Biochemist: The landmark of this site is a tryptophan on a helix of the target, the bacterial heat shock protein HspQ, with a β-strand surface beside it that mixes greasy and acidic side chains. The binder is a nanobody, and both chains are numbered sequentially from their first residue.
Target sequence: MKTAKFAIGQVVRHRLFSFRGIIFDVDPQFANTEEWYQSIPAEVRPNKDQPFYHLLAENSETEYIAYVSEQNLLEDDSDEPVRHPQIRDLFDRRPDGHYEPKRQSRH
Starting nanobody: QVQLQESGGGLVQAGGSLRLTCALSERPSRGTVVGWFRQPPGKEREFVASLLWSVGSAHYTDSVKGRFTISRDNAENTLYLQMNSLKTEDTAVYYCAATPSGRPFTPASADYWGQGTQVTVSS

Predicted starting complex, target first:
Amino acid sequence: MKTAKFAIGQVVRHRLFSFRGIIFDVDPQFANTEEWYQSIPAEVRPNKDQPFYHLLAENSETEYIAYVSEQNLLEDDSDEPVRHPQIRDLFDRRPDGHYEPKRQSRH
Amino acid sequence: QVQLQESGGGLVQAGGSLRLTCALSERPSRGTVVGWFRQPPGKEREFVASLLWSVGSAHYTDSVKGRFTISRDNAENTLYLQMNSLKTEDTAVYYCAATPSGRPFTPASADYWGQGTQVTVSS
């Protein structure tokens, strides 16, 4: 079993493509379909046996949800806020610029 | 591939309410964004509301905030749009749509579409 390198609320960027995002969930190994996996461009198609991260992602033009293997992510140490419309629902931004997951809502 | 089917459209007087339903043929993956676009008469499709399926968080276009509520039933693979305080400018064909991870939720990039349901709001 692999220990995840990155944490929920951490800002990361893709090592090859120009996008970054905030991690909002982690799968311990690839958990999407084989069809989706085969749609990943060959130059970044990763090993399935590693953590995969769900990102509230942005690039220079738009926002979306990304699903990225650990091997394709780097820390993003920029101080710029991530601009994704779902962030307010899931995180509080701390004074130091880090993102803290919201406390579990009442049941 | 997931199939989407809308229902619940119809004719309603201004100020009234409708609830649209979108049945999904299978459970969406955790990174899937689902939601609603609408096409007013003579205009292009426009964003109404979206929901990140795994957590249920929602986003709305400004003109419907406070009046429309998007929600889902994870057990029934069903998406809802509750439309309250309807106005004549809400008249449109409403489309359910879904986008798996990797693509933005826009009329040009959404992967899966329903056939649409007509909503007509009379004054």
How does the nanobody sit on the target at the outset?

Structural biologist: The tryptophan is the target's Trp36, and Ser101 in the binder's CDR3 hydrogen-bonds to it through its backbone. Next door, binder Gly102 pairs backbone to backbone with target Ile65. From CDR1, Arg30 forms salt bridges with target Asp25 and Asp27, and Val33 rests on Ile65. In CDR2, Leu52 covers target Phe24 and Ile65. Bear in mind that these structures, and every verdict that follows, are a prediction model's view of the interface, not laboratory results.

Biochemist: Start with p.Ser50Asp + p.Ser101Val + p.Arg103Leu. Ser50, in CDR2, only grazes target Gln86. Ser101 also packs against Trp36 and Ala66, and Arg103, in CDR3, brushes Tyr64. Should this be considered a gain-of-binding variant?

Structural biologist: No, it is predicted to lose binding, so the working design stays as it is. Asp50 does hydrogen-bond to target Gln86, and Val101 spreads over Trp36, Ile65, Ala66 and Tyr67, but the backbone hydrogen bond to Trp36 is gone. Leu103 touches Tyr64 as lightly as the arginine did. Perhaps position 101 prefers a polar side chain to a purely greasy one, though three mutations arrive together and none can be blamed alone.

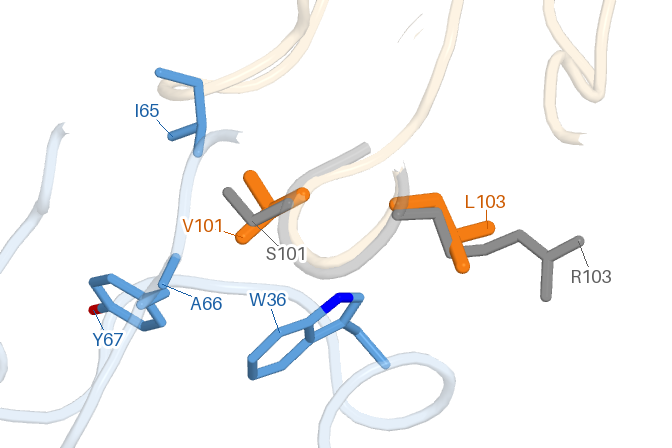
Close-up of p.Ser101Val and p.Arg103Leu near target Trp36, Ile65, Ala66 and Tyr67, with the old side chains gray, the new ones orange and the target's residues blue. In every panel, a dashed line is a polar contact in that particular model; the text counts only contacts that most of the models share.

Biochemist: Suppose p.Arg30Ser + p.Ser101Ala were present. That replaces the arginine bridging target Asp25 and Asp27, along with the serine at Trp36. Would this binder become a poorer binder of the target?

Structural biologist: Yes, a much poorer one, by prediction. The model no longer settles on a placement for the nanobody, so there are no new contacts to read. Serine has no charge to offer two aspartates, which probably matters, but the alanine at 101 changes at the same time and its share is unknown.

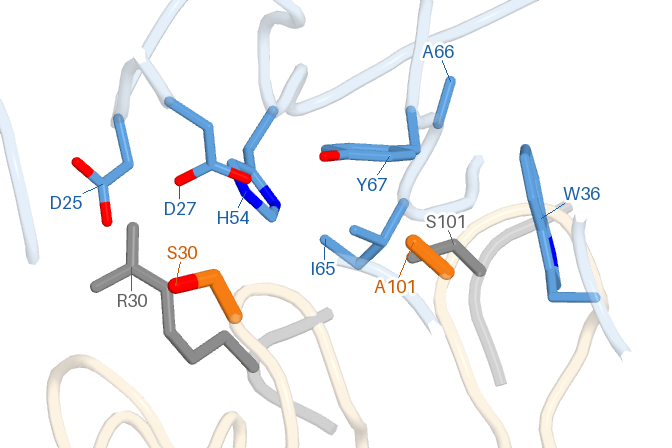
Close-up of p.Arg30Ser and p.Ser101Ala, with target residues including Asp25, Asp27, Trp36 and Ile65.

Biochemist: Now three CDR2 mutations, p.Val55Tyr + p.Ser57Ala + p.Ala58Ser. Val55 packs on target Leu90, Ser57 hydrogen-bonds to Gln86 and leans on Asp89, and Ala58 merely skims those last two. Predict the outcome on complex formation with the target.

Structural biologist: Complex formation is predicted to be favoured, and all three mutations enter the working design. Tyr55 packs on target Phe24 and Asp25 and hydrogen-bonds to Asp25. Ala57 reaches Gln86 through its backbone and packs on Gln86, Asp89 and Leu90. Ser58 hydrogen-bonds to Asp89 with both backbone and side chain. The likely benefit is hydroxyl groups facing acidic residues, but the three are not separated here.

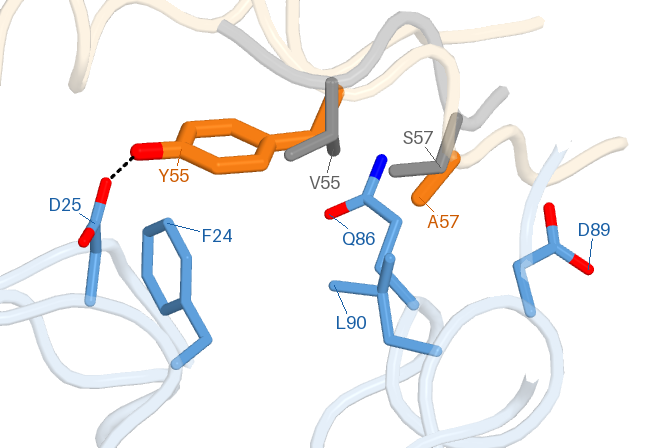
Close-up of p.Val55Tyr and p.Ser57Ala beside target Phe24, Asp25, Gln86, Asp89 and Leu90.

Biochemist: Back to CDR1 for p.Ser29Leu. Ser29 has no steady contact with the target. Should this mutation be avoided?

Structural biologist: Yes, binding is predicted to drop, and the working design is kept. Leu29 makes only glancing contact with target Ala31, Asn32 and Thr33. Meanwhile, Ser58 loses its side-chain hydrogen bond to Asp89, and Ser101 no longer packs on Ile65. A light greasy touch may simply not pay for those losses, though why they occur so far away is unclear.

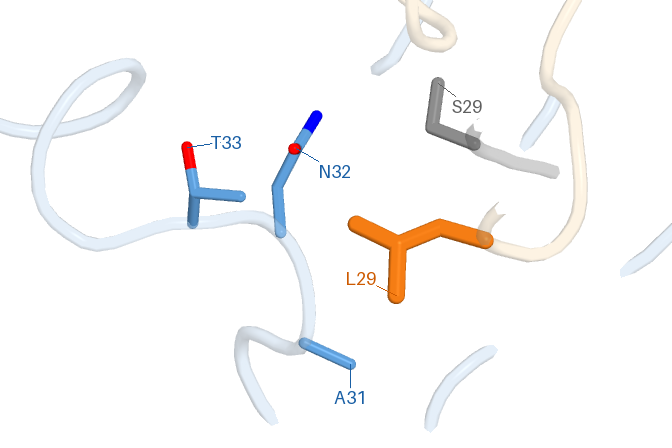
Close-up of p.Ser29Leu near target Ala31, Asn32 and Thr33.

Biochemist: A subtler one, also in CDR1: p.Val33Ile. Val33 sits lightly against target Ile65. Is this variant going to bind the target worse?

Structural biologist: Yes, far worse, according to the prediction, so valine stays. No reliable placement survives. Isoleucine is just as greasy and only slightly larger, so the suspicion falls on size: there may be no spare room here. Without a trusted pose, that remains a guess.

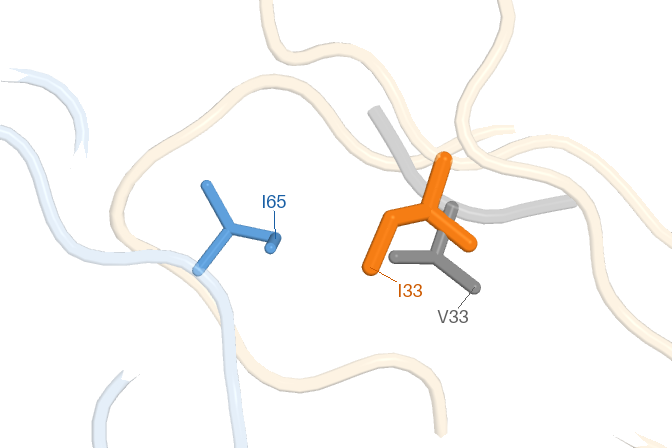
Close-up of p.Val33Ile beside target Ile65.

Biochemist: Next, p.His59Ala + p.Ser101Thr. His59, at the end of CDR2, packs on target Pro85. In the working design, Ser101 packs on Ile65. Say what this pair does to the interaction with the target.

Structural biologist: It is predicted to tighten the interaction, and both mutations are carried forward. Ala59 still packs on Pro85, despite its smaller side chain. Thr101 hydrogen-bonds to Trp36 through its backbone and packs on that ring, while its side chain hydrogen-bonds to the backbone of Ile65. Threonine pairs a hydroxyl with a methyl group, which would suit a spot that is both polar and greasy. Even so, the gain belongs to the pair.

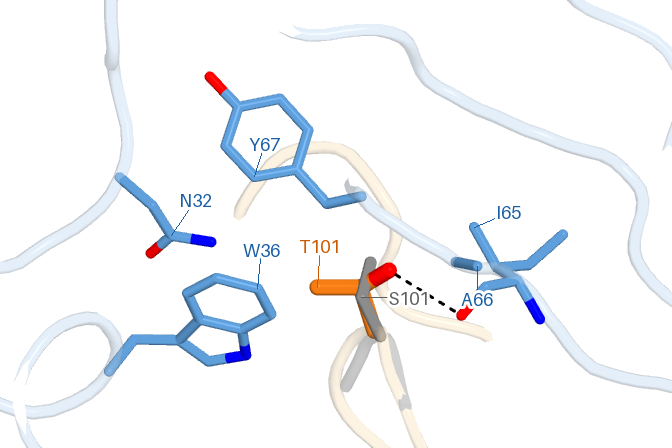
Close-up of p.Ser101Thr with target Asn32, Trp36, Ile65, Ala66 and Tyr67.

Biochemist: Consider p.Arg103Trp in CDR3. Arg103 makes faint contact with target Tyr64 and Ile65. Should it be considered a gain-of-binding variant?

Structural biologist: No, a large loss of binding is predicted, and Arg103 remains. Trp103 brushes the same two residues, but the whole nanobody shifts on the target. The side chain's bulk or its missing positive charge could be responsible; the local contacts don't settle which.

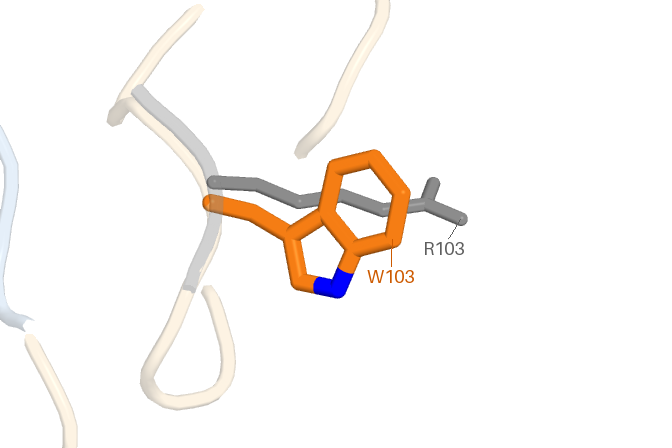
Close-up of p.Arg103Trp, with no target residue near enough to be drawn.

Biochemist: Suppose p.Leu52His were present. Leu52, in CDR2, packs on target Phe24 and Ile65. Would this binder become a poorer binder of the target?

Structural biologist: Yes, a far poorer one is expected, and leucine is retained. The model finds no dependable pose. Histidine is more polar than leucine, so it is probably a poor match for a greasy patch made by a phenylalanine and an isoleucine.

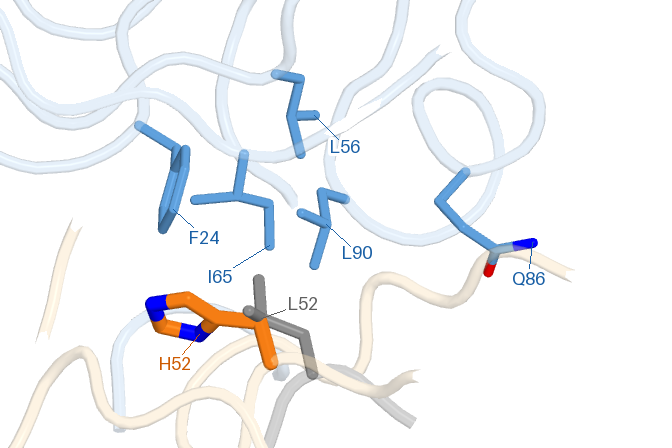
Close-up of p.Leu52His near target Phe24, Leu56, Ile65, Gln86 and Leu90.

Biochemist: The same position again, with a partner: p.Leu52Trp + p.Ser58Lys. Ser58 holds target Asp89 through its backbone and its side chain. Predict the outcome on complex formation with the target.

Structural biologist: Complex formation is predicted to be strongly disfavoured, leaving the working design unchanged. Once more, no placement can be trusted. Tryptophan is greasy but much larger than leucine, so crowding is a fair suspicion. Lysine could in principle attract Asp89, yet any such attraction doesn't rescue the pair, and the two effects can't be split.

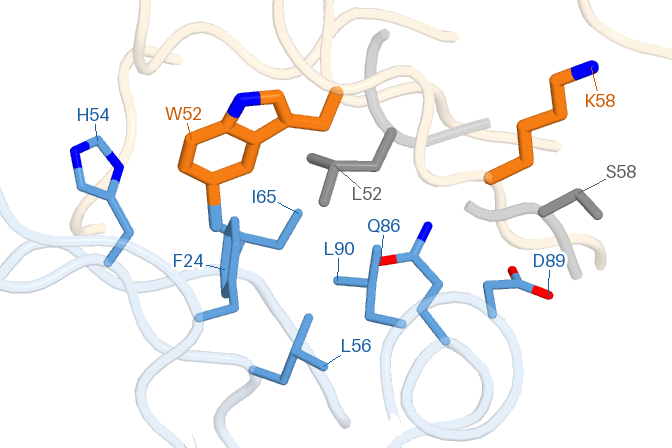
Close-up of p.Leu52Trp and p.Ser58Lys, with target residues including Phe24, Ile65, Gln86, Asp89 and Leu90.

Biochemist: Now p.Ala57Ser + p.Ser58Ala, which puts back the starting residues at both positions. Ala57 bonds to target Gln86 through its backbone and packs on Gln86 and Leu90; Ser58 has its double hold on Asp89. Should this pair be avoided?

Structural biologist: Yes, binding is predicted to drop sharply, so Ala57 and Ser58 stay. Ser57 hydrogen-bonds to Gln86 and packs on Asp89 and Leu90. Ala58 keeps backbone hydrogen bonds, to Gln86 and Asp89, but has no hydroxyl for Asp89. That missing side-chain bond is the likeliest cost. The result also suggests that the Ala57 and Ser58 pairing matters alongside Tyr55.

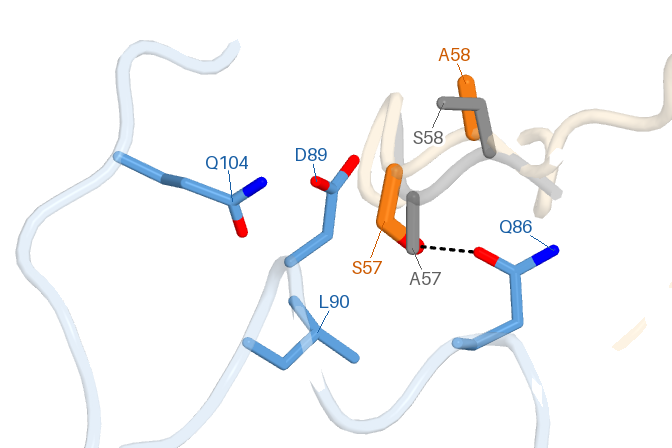
Close-up of p.Ala57Ser and p.Ser58Ala with target Gln86, Asp89, Leu90 and Gln104.

Biochemist: One residue earlier sits Gly56, which hardly meets target Asp89. With p.Gly56Asn, is the variant going to bind the target worse?

Structural biologist: No, better, by prediction, and Asn56 joins the working design. This is a single mutation, so the improvement is its own. The contacts don't explain it, however: Asn56 touches Asp89 as slightly as glycine did. A polar, uncharged side chain is at least compatible with an acidic neighbour.

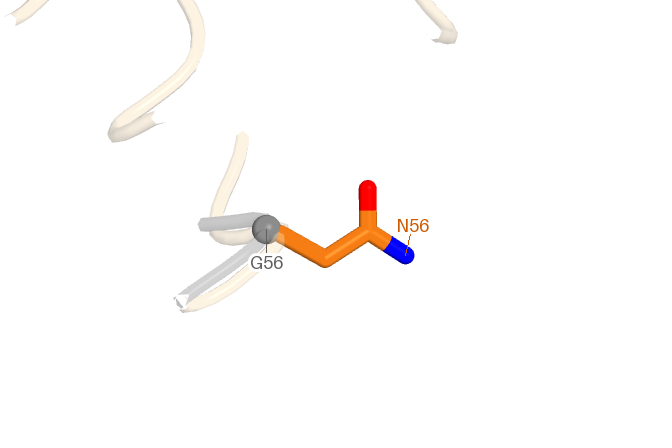
Close-up of p.Gly56Asn, with no target residue near enough to be drawn.

Biochemist: Another CDR2 set: p.Leu52Thr + p.Ser54Thr + p.Ser58Ala. Leu52 now packs on target Gln86 as well as Phe24 and Ile65, Ser54 has no steady contact, and Ser58 grips Asp89. Say what this does to the interaction with the target.

Structural biologist: It is predicted to loosen the interaction greatly, and nothing is carried forward. The pose is lost. Threonine is smaller and more polar than leucine, so it probably covers the greasy patch less well, while Ala58 removes a hydroxyl near Asp89. Either could contribute.

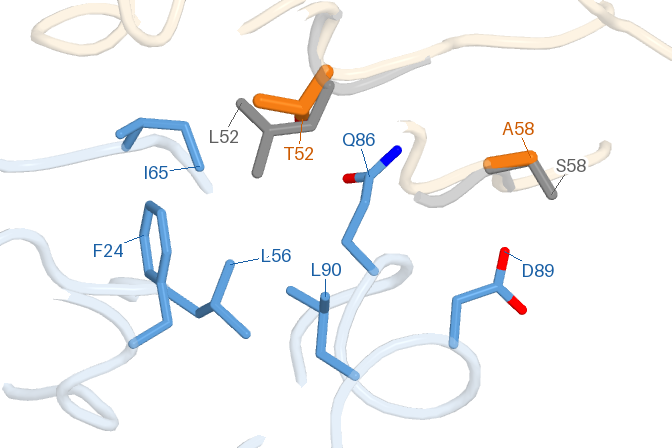
Close-up of p.Leu52Thr and p.Ser58Ala laid onto the earlier design's pose, with target residues including Phe24, Ile65, Gln86 and Asp89.

Biochemist: Then p.Leu51Pro + p.Ser58Tyr. Leu51 barely reaches target Gln86, and Ser58 has the same hold on Asp89. Should this be considered a gain-of-binding variant?

Structural biologist: No, the prediction is a severe loss of binding, and the working design stands. No credible pose remains. Tyrosine keeps a hydroxyl but is far bulkier than serine, and proline restricts the backbone, so either could disturb the loop.

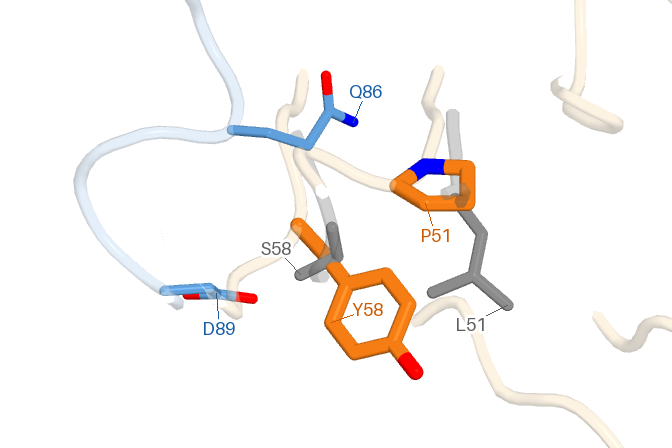
Close-up of p.Leu51Pro and p.Ser58Tyr laid onto the earlier design's pose, with target Gln86 and Asp89.

Biochemist: Suppose p.Arg103Tyr were present, with Arg103 still only skimming target Tyr64 and Ile65. Would this binder become a poorer binder of the target?

Structural biologist: Yes, a poorer one is predicted, so arginine is kept. Tyr103 has the same faint contacts. Nearby, Thr101 picks up packing on Ala66 and Tyr67 but loses its side-chain hydrogen bond to the backbone of Ile65. That lost bond is a reasonable explanation, though not a proven one.

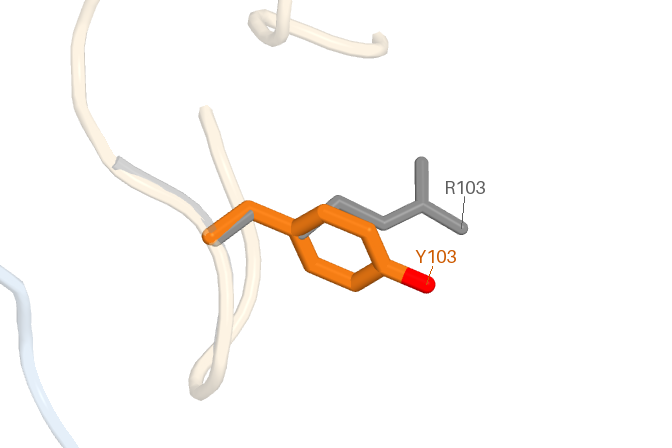
Close-up of p.Arg103Tyr, with no target residue near enough to be drawn.

Biochemist: Take p.Tyr55Phe + p.Ser58Ala + p.Phe105Arg. Tyr55 packs on target Phe24 and Asp25 and hydrogen-bonds to Asp25, Ser58 holds Asp89, and Phe105, in CDR3, grazes Glu63. Predict the outcome on complex formation with the target.

Structural biologist: Complex formation is predicted to be disfavoured, and the working design is unchanged. Phe55 still packs on Phe24 and Asp25, and adds Leu90, but can't hydrogen-bond to Asp25. Ala58 keeps only its backbone bond to Asp89. Arg105 finds no steady contact, and Pro104 stops packing on Thr62. Two lost hydroxyls facing acids are the simplest reading, with the share of each unresolved.

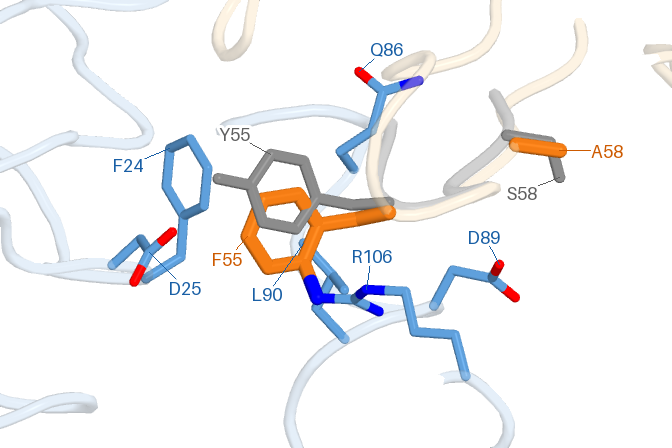
Close-up of p.Tyr55Phe and p.Ser58Ala, with target residues including Phe24, Asp25, Asp89 and Leu90.

Biochemist: And p.Tyr55Gln + p.Gly102Asn + p.Phe105Trp? Gly102 contributes the backbone pairing with target Ile65; Tyr55 and Phe105 are as before. Should this be avoided?

Structural biologist: Yes, binding is predicted to fall steeply, so none of it is kept. Gln55 packs on Phe24 and Leu90 but loses Asp25. Asn102 preserves the Ile65 pairing, packs on Trp36 and adds a side-chain hydrogen bond to the backbone of Tyr67. Trp105 only grazes Glu63. Those extra contacts evidently don't compensate; losing tyrosine's aromatic ring and its bond to Asp25 may be why, but the mutations are not isolated.

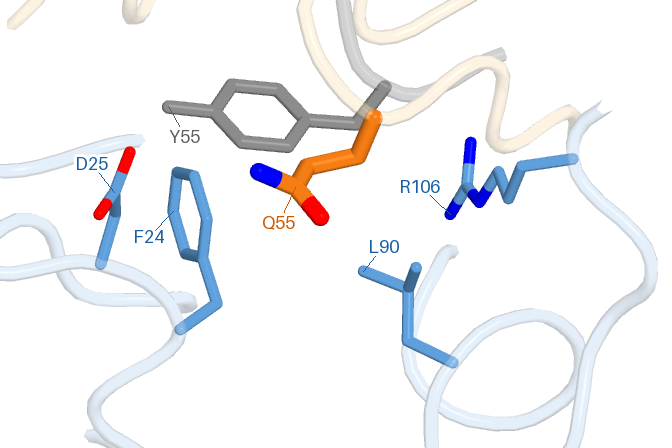
Close-up of p.Tyr55Gln near target Phe24, Asp25, Leu90 and Arg106.

Biochemist: So which design finishes on top?

Structural biologist: The one carrying Tyr55, Asn56, Ala57, Ser58, Ala59 and Thr101, which is predicted to bind far better than the start.
Final nanobody: QVQLQESGGGLVQAGGSLRLTCALSERPSRGTVVGWFRQPPGKEREFVASLLWSYNASAYTDSVKGRFTISRDNAENTLYLQMNSLKTEDTAVYYCAATPTGRPFTPASADYWGQGTQVTVSS

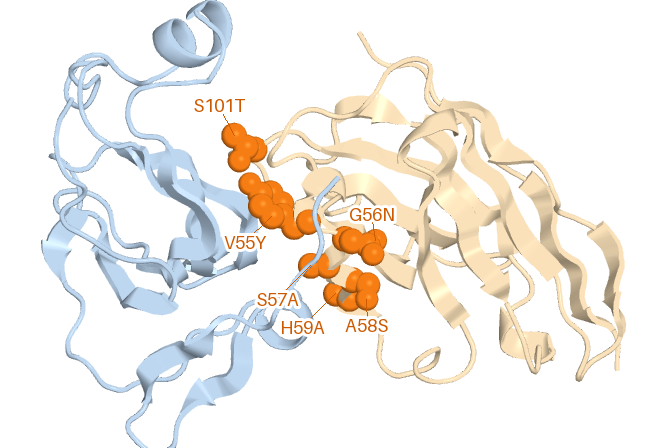
The whole final complex, with the target pale blue, the binder pale orange and the side chains that differ from the start shown as orange spheres.

Biochemist: What does this target want from a binder?

Structural biologist: The predictions favor a leucine at binder position 52, against target Phe24 and Ile65: histidine alone fails badly, and tryptophan and threonine fail in company. They favor a compact valine at 33, and a positive charge at 30 for Asp25 and Asp27, although the loss of Arg30 is tested only alongside another mutation.

At 55, tyrosine offers both a ring for Phe24 and a hydroxyl for Asp25. At 58, a small side chain with a hydroxyl suits Asp89; every replacement of Ser58 does worse, but always with other changes present. Thr101 looks best beside Trp36 and Ile65, with the same caution. Asn56 helps for reasons the contacts don't show.

Keep Arg103: leucine, tryptophan and tyrosine all rank lower there, even though it touches little. Keep Gly102's backbone pairing with Ile65 too. Avoid bulk or polarity at 52, and don't count on extra contacts alone to improve binding. One blemish remains: binder Lys65 lies close to target Arg88, so adding more positive charge there looks unwise.